Designing a minibinder against an archaeal NusA-like factor

The target is the NusA-like transcription termination signal-binding factor of a Candidatus Woesearchaeota archaeon, or possibly one domain of it: MVIKLNADTIFQMRLFRDITYVSCTDCFQVNNTLIFVTKKGDVGKAIGPQGRNIKTLRDKTNKNIKILEQSADCCSLIKNYLFPIKPKNCELVDQDGRQTAQIEFNSSRERRYLLDNQQRGLKELKEIVARYYSAVKDIRIL

The starting design is a 75-residue minibinder: GEDDEEYEDLPPGGISISAAKDSLTITVKGNSKTFSLKNKLDILFKQIRKFVKDPSITVSQDDDGDIVIKSDIDN

The predicted pose of the binder on its target:
């Protein structure tokens, strides 16, 4: 697990609390997506009614905003990332201490969420997973 | 759980961070300390490094001056 702190990250965490009235437990950026992680049960409060807090955060940062609920395991984190898409299956496969997360979608249309734009979503998800789960070396879409 | 479970600060890697207006709280495996954000980042780095005594956790600064906290423990 790797956490980076700098003036921007600290400012963004403060901004998040000022807008949502929820403290985030982590904040980081992947490309143009600013990711805030909240404790279990706080994600709905952070999003706000009709997504109002996300809209305000997007307006103030000029970045895409993703709010993720903190998870006890890798597949739960992946499912939180994919919301509102619900994958058919997510499981870890272990080979010699190297874990691969395998995601099965219900349709080819849903797979495009991760695979479109030269796999931008998949690359983003890989960075998020790598931040929290060092044993997970790869993510495959079945 | 949200119900009545007494369970669980199980952040991945055993590390979590919470920011307030002028302070930053870092929790490592249930032990928390709050740090002032009024000081320079270099001072914050030294304070965090002094607080974190766990040999499985590395606190460093990268080439940009960012504070990097690494844990080899997944949660």
């Amino acid at each position: 697990m790797v956490i980076k702190l700098n003036a921007d990250t600290i400012f963004q965490m403060r901004l998040f609390r000022d807008i949502t009235y929820v403290s985030c437990t982590d904040c980081f950026q992947v490309n143009n997506t600013l990711i805030f992680v909240t404790k279990k049960g706080d994600v709905g409060k952070a999003i706000g009614p009709q997504g109002r807090n996300i809209k305000t955060l997007r307006d103030k940062t000029n970045k895409n905003i993703k709010i993720l609920e903190q998870s006890a395991d890798c597949c739960s984190l992946i499912k939180n990332y994919l919301f509102p898409i619900k994958p058919k299956n997510c499981e870890l496969v272990d080979q010699d201490g190297r874990q691969t997360a395998q995601i099965e979608f219900n349709s080819s249309r849903e797979r495009r969420y991760l695979l479109d734009n030269q796999q931008r979503g998949l690359k983003e998800l890989k960075e998020i997973v790598a931040r929290y789960y060092s044993a997970v070396k790869d993510i495959r879409i079945l | 759980g949200e119900d009545d479970e007494e369970y669980e600060d199980l952040p991945p890697g055993g590390i979590s961070i919470s920011a307030a207006k002028d302070s930053l709280t870092i929790t490592v495996k249930g032990n928390s300390k709050t740090f002032s954000l009024k000081n320079k980042l270099d001072i914050l780095f030294k304070q965090i490094r002094k607080f974190v005594k766990d040999p499985s956790i590395t606190v460093s600064q990268d080439d940009d001056g960012d504070i990097v906290i690494k844990s080899d423990i997944d949660n």

The site includes the target's N-terminal strand, Met1 to Leu5, a helix bearing Ile10, Met13, Arg14 and Arg17, and the stretch from Ser23 to Asp26. It extends to Gln70 and to Tyr132 through Ser134.

All structures and binding effects here are computed rather than measured. Each variant mutates the best binder so far, called the template, and is compared with it. The first template is the starting design, which cannot be placed reliably on the target.

We begin with serine 16 to glycine and isoleucine 17 to valine, in the binder's first strand, where neither has established contacts. Placed in the template, the pair favorably shifts predicted binding and is kept. Val17 lies against target Ile3, Leu5 and Met13 and forms a backbone hydrogen bond with Thr25, which Gly16 just grazes. Smaller side chains may let the strand settle closer, though either mutation could be responsible.

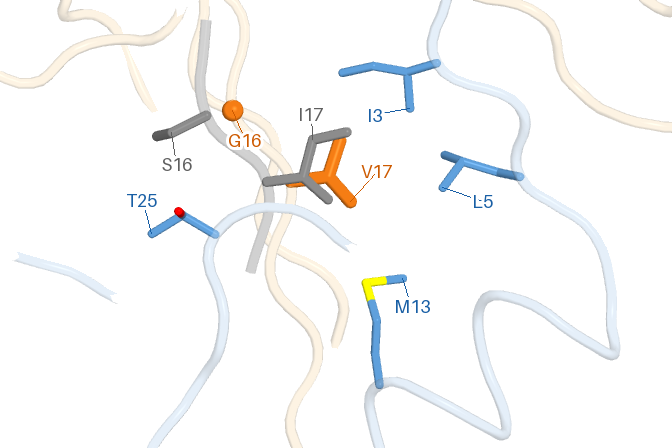
Serine 16 to glycine and isoleucine 17 to valine, with old side chains gray, new ones orange, and target Ile3, Leu5, Met13 and Thr25 blue. These views use one predicted model apiece and draw its polar contacts as dashes; some don't hold up in repeat predictions, and the text doesn't count them.

Next come leucine 10 to isoleucine, in a loop brushing target Gln70, and alanine 19 to leucine, where the first strand rests on target Met13. Carrying both, the binder is predicted to be severely impaired in binding, so the template stands. No dependable placement remains. Leucine may be too large for the space alanine occupies, although the loop mutation could also contribute.

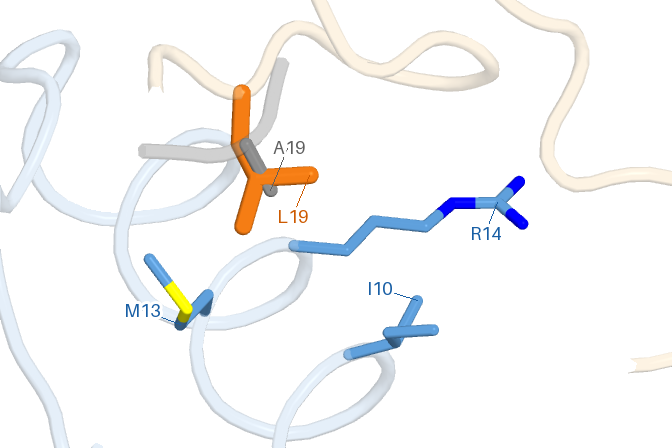
Alanine 19 to leucine, with target Ile10, Met13 and Arg14.

Glutamate 5 to tyrosine alters a loop residue with no lasting target contact, while valine 17 to tyrosine replaces the side chain on target Ile3, Leu5 and Met13. This variant shows poorer predicted binding and is dropped. Its position on the target becomes uncertain, plausibly because an aromatic ring crowds a patch that accommodates valine.

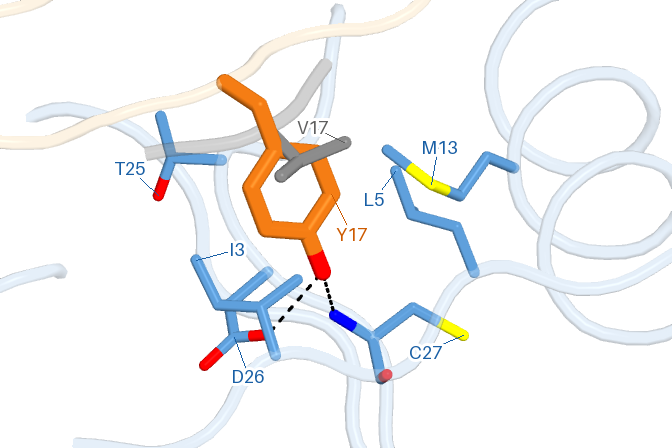
Valine 17 to tyrosine, with target Ile3, Leu5, Met13 and Thr25 to Cys27.

Valine 17 to threonine revisits that patch, together with isoleucine 69 to phenylalanine in the fifth strand, whose backbone pairs with target Ile3. With these, the modelled complex seems far more loosely bound, and neither is kept. No clear binding mode survives. Threonine has valine's shape but brings a hydroxyl into hydrophobic surroundings, and phenylalanine might distort the strand pairing.

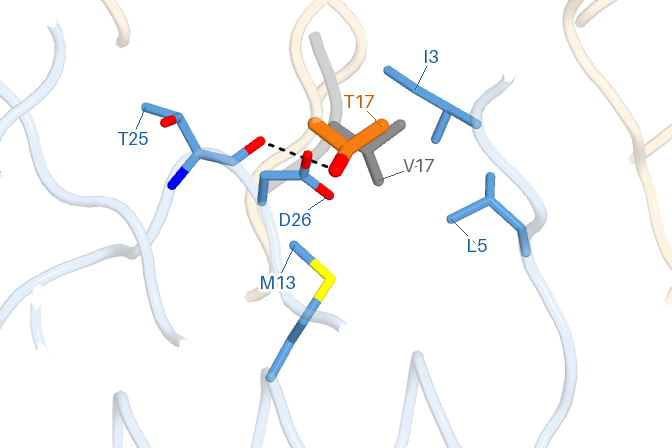
Valine 17 to threonine, with target Ile3, Leu5, Met13, Thr25 and Asp26.

Consider phenylalanine 51 to tryptophan, at a helix position without steady target contact, and valine 68 to isoleucine, where the fifth strand skims target Val2, Ile3 and Lys4. The predicted outcome is a gain of affinity, and both enter the template. Ile68 now leans on Lys4, while binder Asp62 loses its salt bridge to that lysine. Better cover for the lysine's hydrocarbon stem may outweigh the loss, or Trp51 may help through the binder's fold.

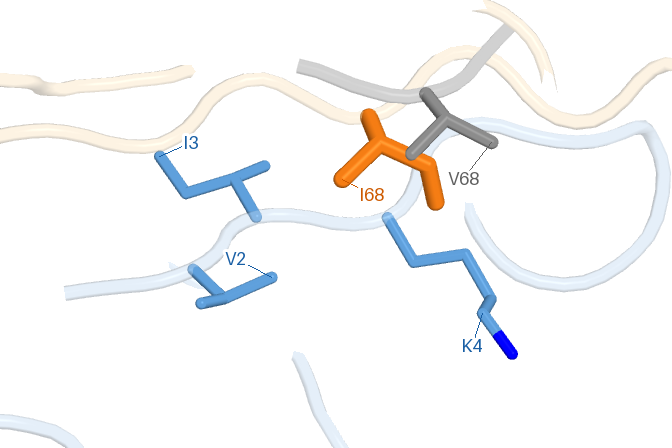
Valine 68 to isoleucine, with target Val2, Ile3 and Lys4.

Isoleucine 69 to glutamate changes only the residue whose backbone bonds to target Ile3. Computed affinity is much lower than the template's, so isoleucine stays. The variant has no trustworthy placement. Although the contact here runs through the backbone, the side chain matters: it probably holds the strand in place by hydrophobic packing, which a charge would upset.

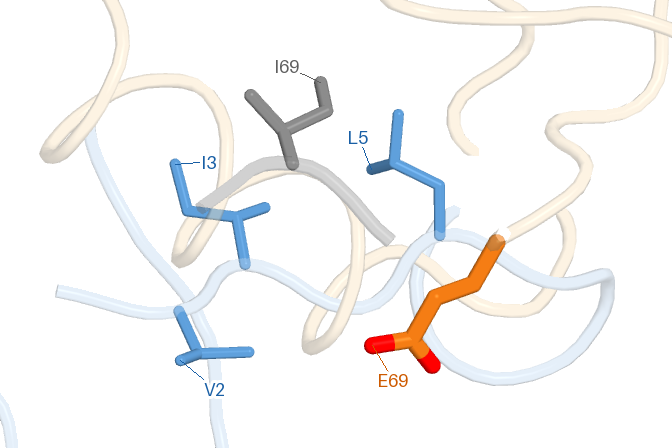
Isoleucine 69 to glutamate, laid onto the template's pose beside target Val2, Ile3 and Leu5.

Serine 56 to leucine falls at a loop position with no persistent target contact. In the template, this mutation shifts predicted binding favorably, and it is carried forward. Leucine makes no steady contact either, so the interface does not explain the gain.

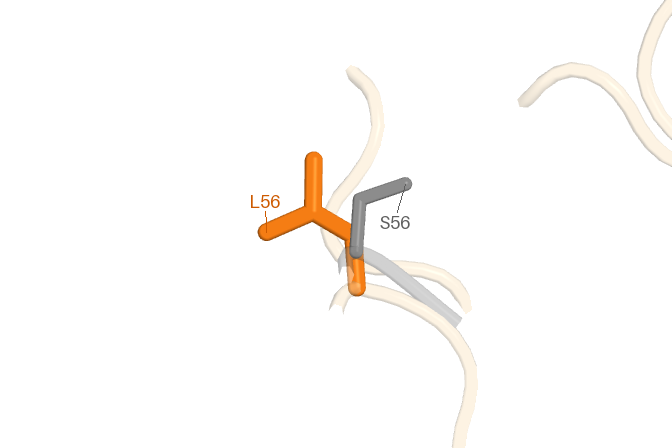
Serine 56 to leucine, with no target residue near enough to draw.

Leucine 44 to valine shortens a helix residue that grazes target Ile10, and isoleucine 69 to tryptophan enlarges the residue paired with target Ile3. With both, the binder is expected to be greatly impaired in binding, and the template is unchanged. It no longer docks convincingly. Valine may share the blame, but the result fits a need for a moderately sized aliphatic side chain at position 69.

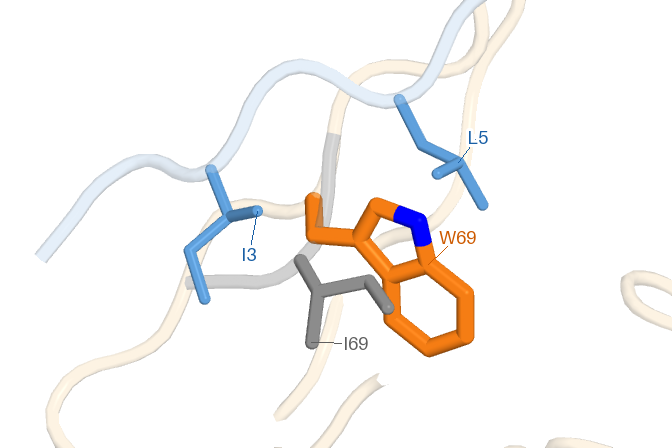
Isoleucine 69 to tryptophan, with target Ile3 and Leu5.

Now take alanine 19 to valine, against target Met13, with aspartate 66 to serine. In the fifth strand, Asp66 touches target Lys4 and Asn6 and hydrogen bonds to the latter. The variant shows poorer computed binding and is set aside. Val19 contacts target Met13 and Arg14, while Ser66 keeps the hydrogen bond and the Lys4 contact but no longer packs against Asn6. Either that loss or crowding at position 19 could be the cost.

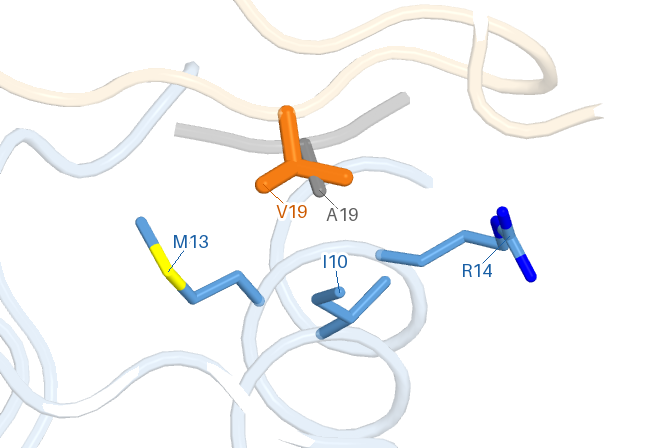
Alanine 19 to valine, with target Ile10, Met13 and Arg14.

Alanine 20 to glutamate changes a first-strand residue lightly touching target Arg14 and Arg17, and aspartate 74 to lysine changes a loop residue brushing target Ser134. The modelled complex seems about as tightly bound, so the template is retained. Glu20 forms a salt bridge with Arg17 and a hydrogen bond from its backbone to Arg14, and Lys74 hydrogen bonds to Ser134. Such polar contacts may only repay the cost of displacing water.

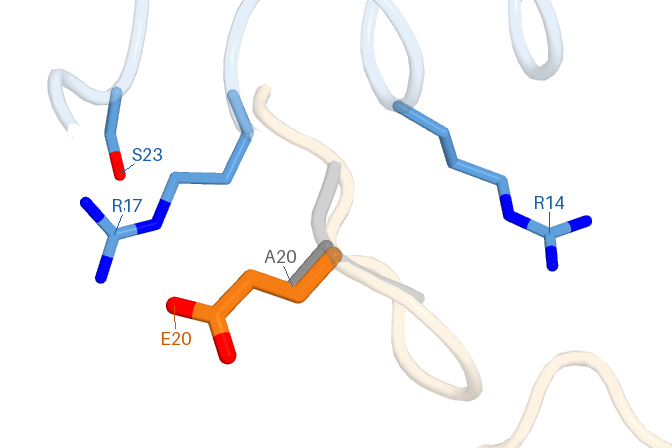
Alanine 20 to glutamate, with target Arg14, Arg17 and Ser23.

In the binder's helix we have leucine 41 to phenylalanine and isoleucine 48 to tryptophan. Both original residues graze target Leu5, and Leu41 also just reaches Asn6 and Ile10. The prediction is a large loss of affinity, and both are discarded. The complex has no settled arrangement, perhaps because the aromatic rings overfill the space between the binder's core and the target.

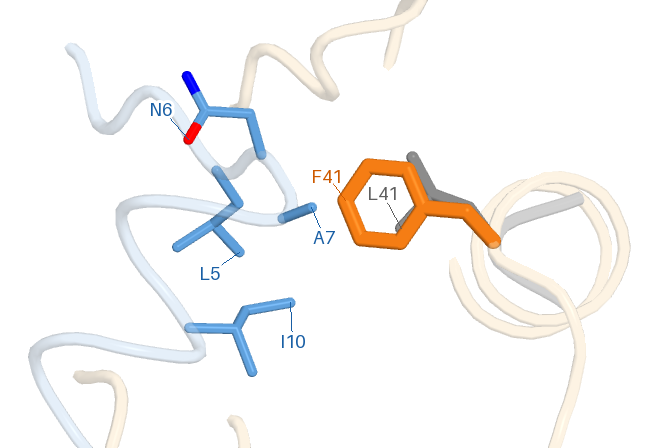
Leucine 41 to phenylalanine, with target Leu5, Asn6, Ala7 and Ile10.

Lysine 70 to threonine and serine 71 to threonine lie in the fifth strand, where binder Lys70 rests on target Val2 and binder Ser71 pairs backbones with target Met1. Predicted affinity is lower, and the template stays. Thr71 keeps the backbone bond and adds packing against Met1, but Thr70 only skims Met1 and Val2. Threonine generally suits strands, yet it may be too short to replace lysine's stem.

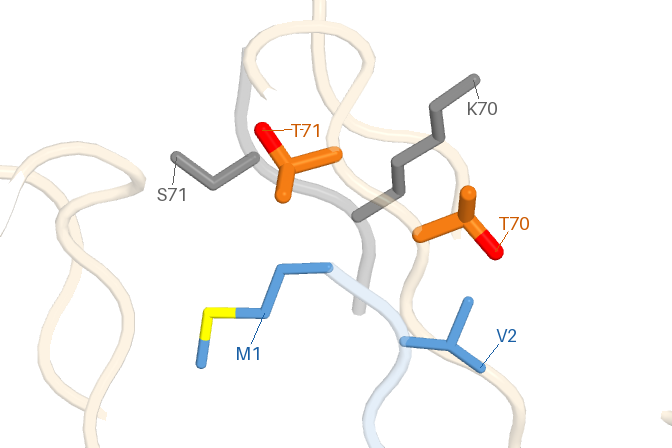
Lysine 70 to threonine and serine 71 to threonine, with target Met1 and Val2.

Proline 12 to leucine alters a loop residue in faint contact with the target's Met1, Ser71 and Tyr132. It comes with isoleucine 15 to leucine, where the first strand meets target Ile3. Together they shift predicted binding very favorably, giving a new template. Leu12 nestles against target Gln70 and Tyr132, and Leu15 stays on Ile3. Elsewhere, binder Leu24 gains packing with target Leu5, and binder Asn75 hydrogen bonds to the backbone of Tyr132. Leucine's reach and freer backbone at position 12 may let the whole binder seat more closely.

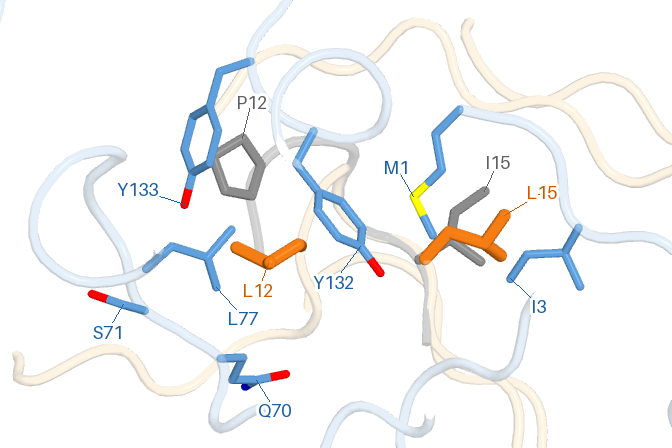
Proline 12 to leucine and isoleucine 15 to leucine, with target residues including Met1, Ile3, Gln70 and Tyr132.

Aspartate 9 to glutamine changes a loop residue grazing target Lys39 and Gln70. Isoleucine 67 to glycine strips the side chain from a fifth-strand residue that both packs against target Leu5 and pairs with its backbone. Carrying these, the binder is impaired in predicted binding, and neither is adopted. Gln9 touches target Lys40 and bonds to its backbone, while Gly67 retains only the backbone pairing. Binder Phe45 and Ile69 now meet Leu5, apparently without making up for glycine's flexibility and missing side chain.

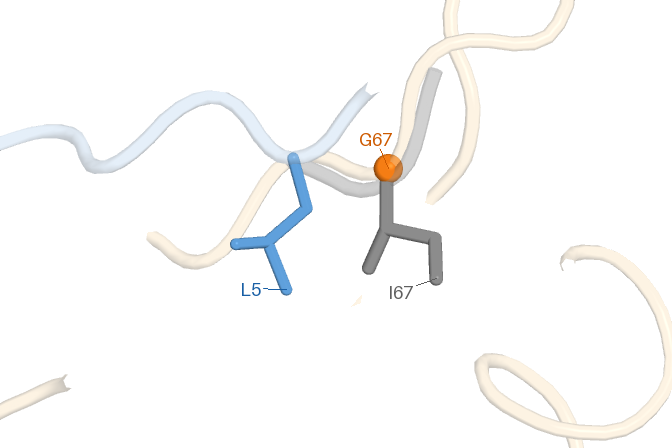
Isoleucine 67 to glycine, with target Leu5.

Lysine 21 to serine affects a loop residue whose backbone bonds to target Arg14, and serine 71 to alanine affects the binder's partner for target Met1. This variant shows much poorer predicted binding and is rejected. It cannot be positioned with confidence. Both original bonds use the binder's backbone, so the contacts alone do not explain the loss.

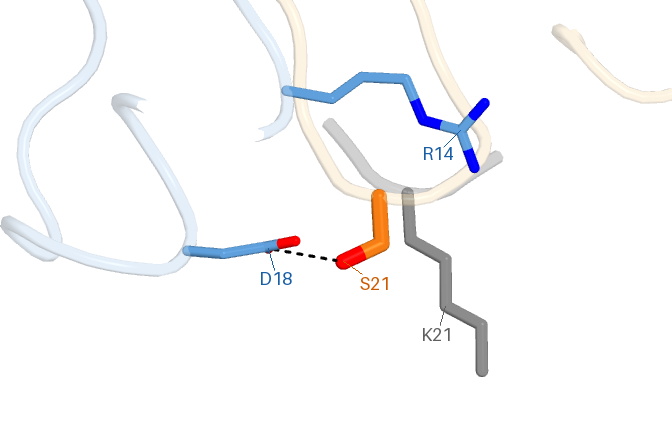
Lysine 21 to serine, with target Arg14 and Asp18.

Leucine 15 to phenylalanine and alanine 19 to leucine both lie in the first strand, the former on target Ile3 and the latter on target Met13 and Arg14. The modelled complex seems far more loosely bound, and the template holds. As before with leucine at position 19, no reliable placement emerges. Crowding against the target helix is a likely cause, though this mutation is never tested alone.

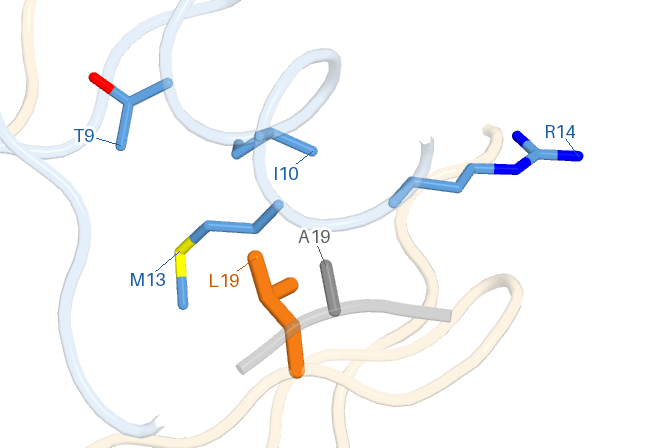
Alanine 19 to leucine, with target Thr9, Ile10, Met13 and Arg14.

Aspartate 9 to glutamate lengthens the loop residue near target Lys39 and Gln70, and leucine 12 to proline restores the original residue beside target Gln70 and Tyr132. The predicted outcome is a large loss of affinity, so neither is kept. Glu9 bonds through its backbone to Gln70, while Pro12 packs only against Tyr132. Binder Ser18 loses its packing with target Cys24, and binder Asp74 its hydrogen bond to target Ser134. This supports a role for Leu12 in seating the binder, without isolating it.

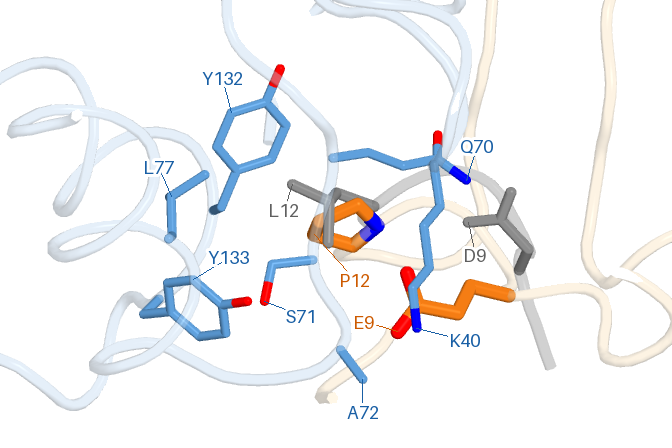
Leucine 12 to proline and aspartate 9 to glutamate, with target residues including Lys40, Gln70 and Tyr132.

The best design carries Leu12, Leu15, Gly16, Val17, Trp51, Leu56 and Ile68 as its mutations. It has a confidently modelled interface and is predicted to bind far better than the start.

Its sequence is: GEDDEEYEDLPLGGLGVSAAKDSLTITVKGNSKTFSLKNKLDILFKQIRKWVKDPLITVSQDDDGDIIIKSDIDN

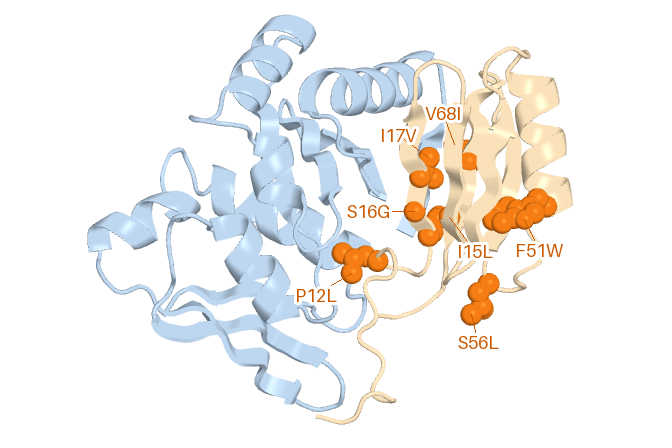
The whole final complex, with the target pale blue, the binder pale orange and side chains that differ from the start as orange spheres.

The predictions favor a binder that pairs a strand with the target's N-terminus, through backbone bonds from binder Ile67, Ile69 and Ser71 to target Leu5, Ile3 and Met1. Alongside these, they favor side chains with enough reach to cover that strand: Asp66 at target Lys4 and Asn6, Ile68 at Lys4, and Lys70 at Val2. The target's hydrophobic patch of Ile3, Leu5 and Met13 appears to suit closely fitted aliphatic residues, with leucine at binder positions 15 and 24, valine at 17 and little more than alanine at 19. Leucine at 12 extends the interface to target Gln70 and Tyr132.

Most mutations come in pairs, so individual preferences remain inferences. The predictions argue most directly against a negative charge at binder position 69. They also disfavor variants with aromatic rings at 15, 17, 41, 48 or 69, a polar residue at 17, added bulk at 19, glycine at 67 or proline at 12, and they show no clear benefit from the variant adding a salt bridge to target Arg17.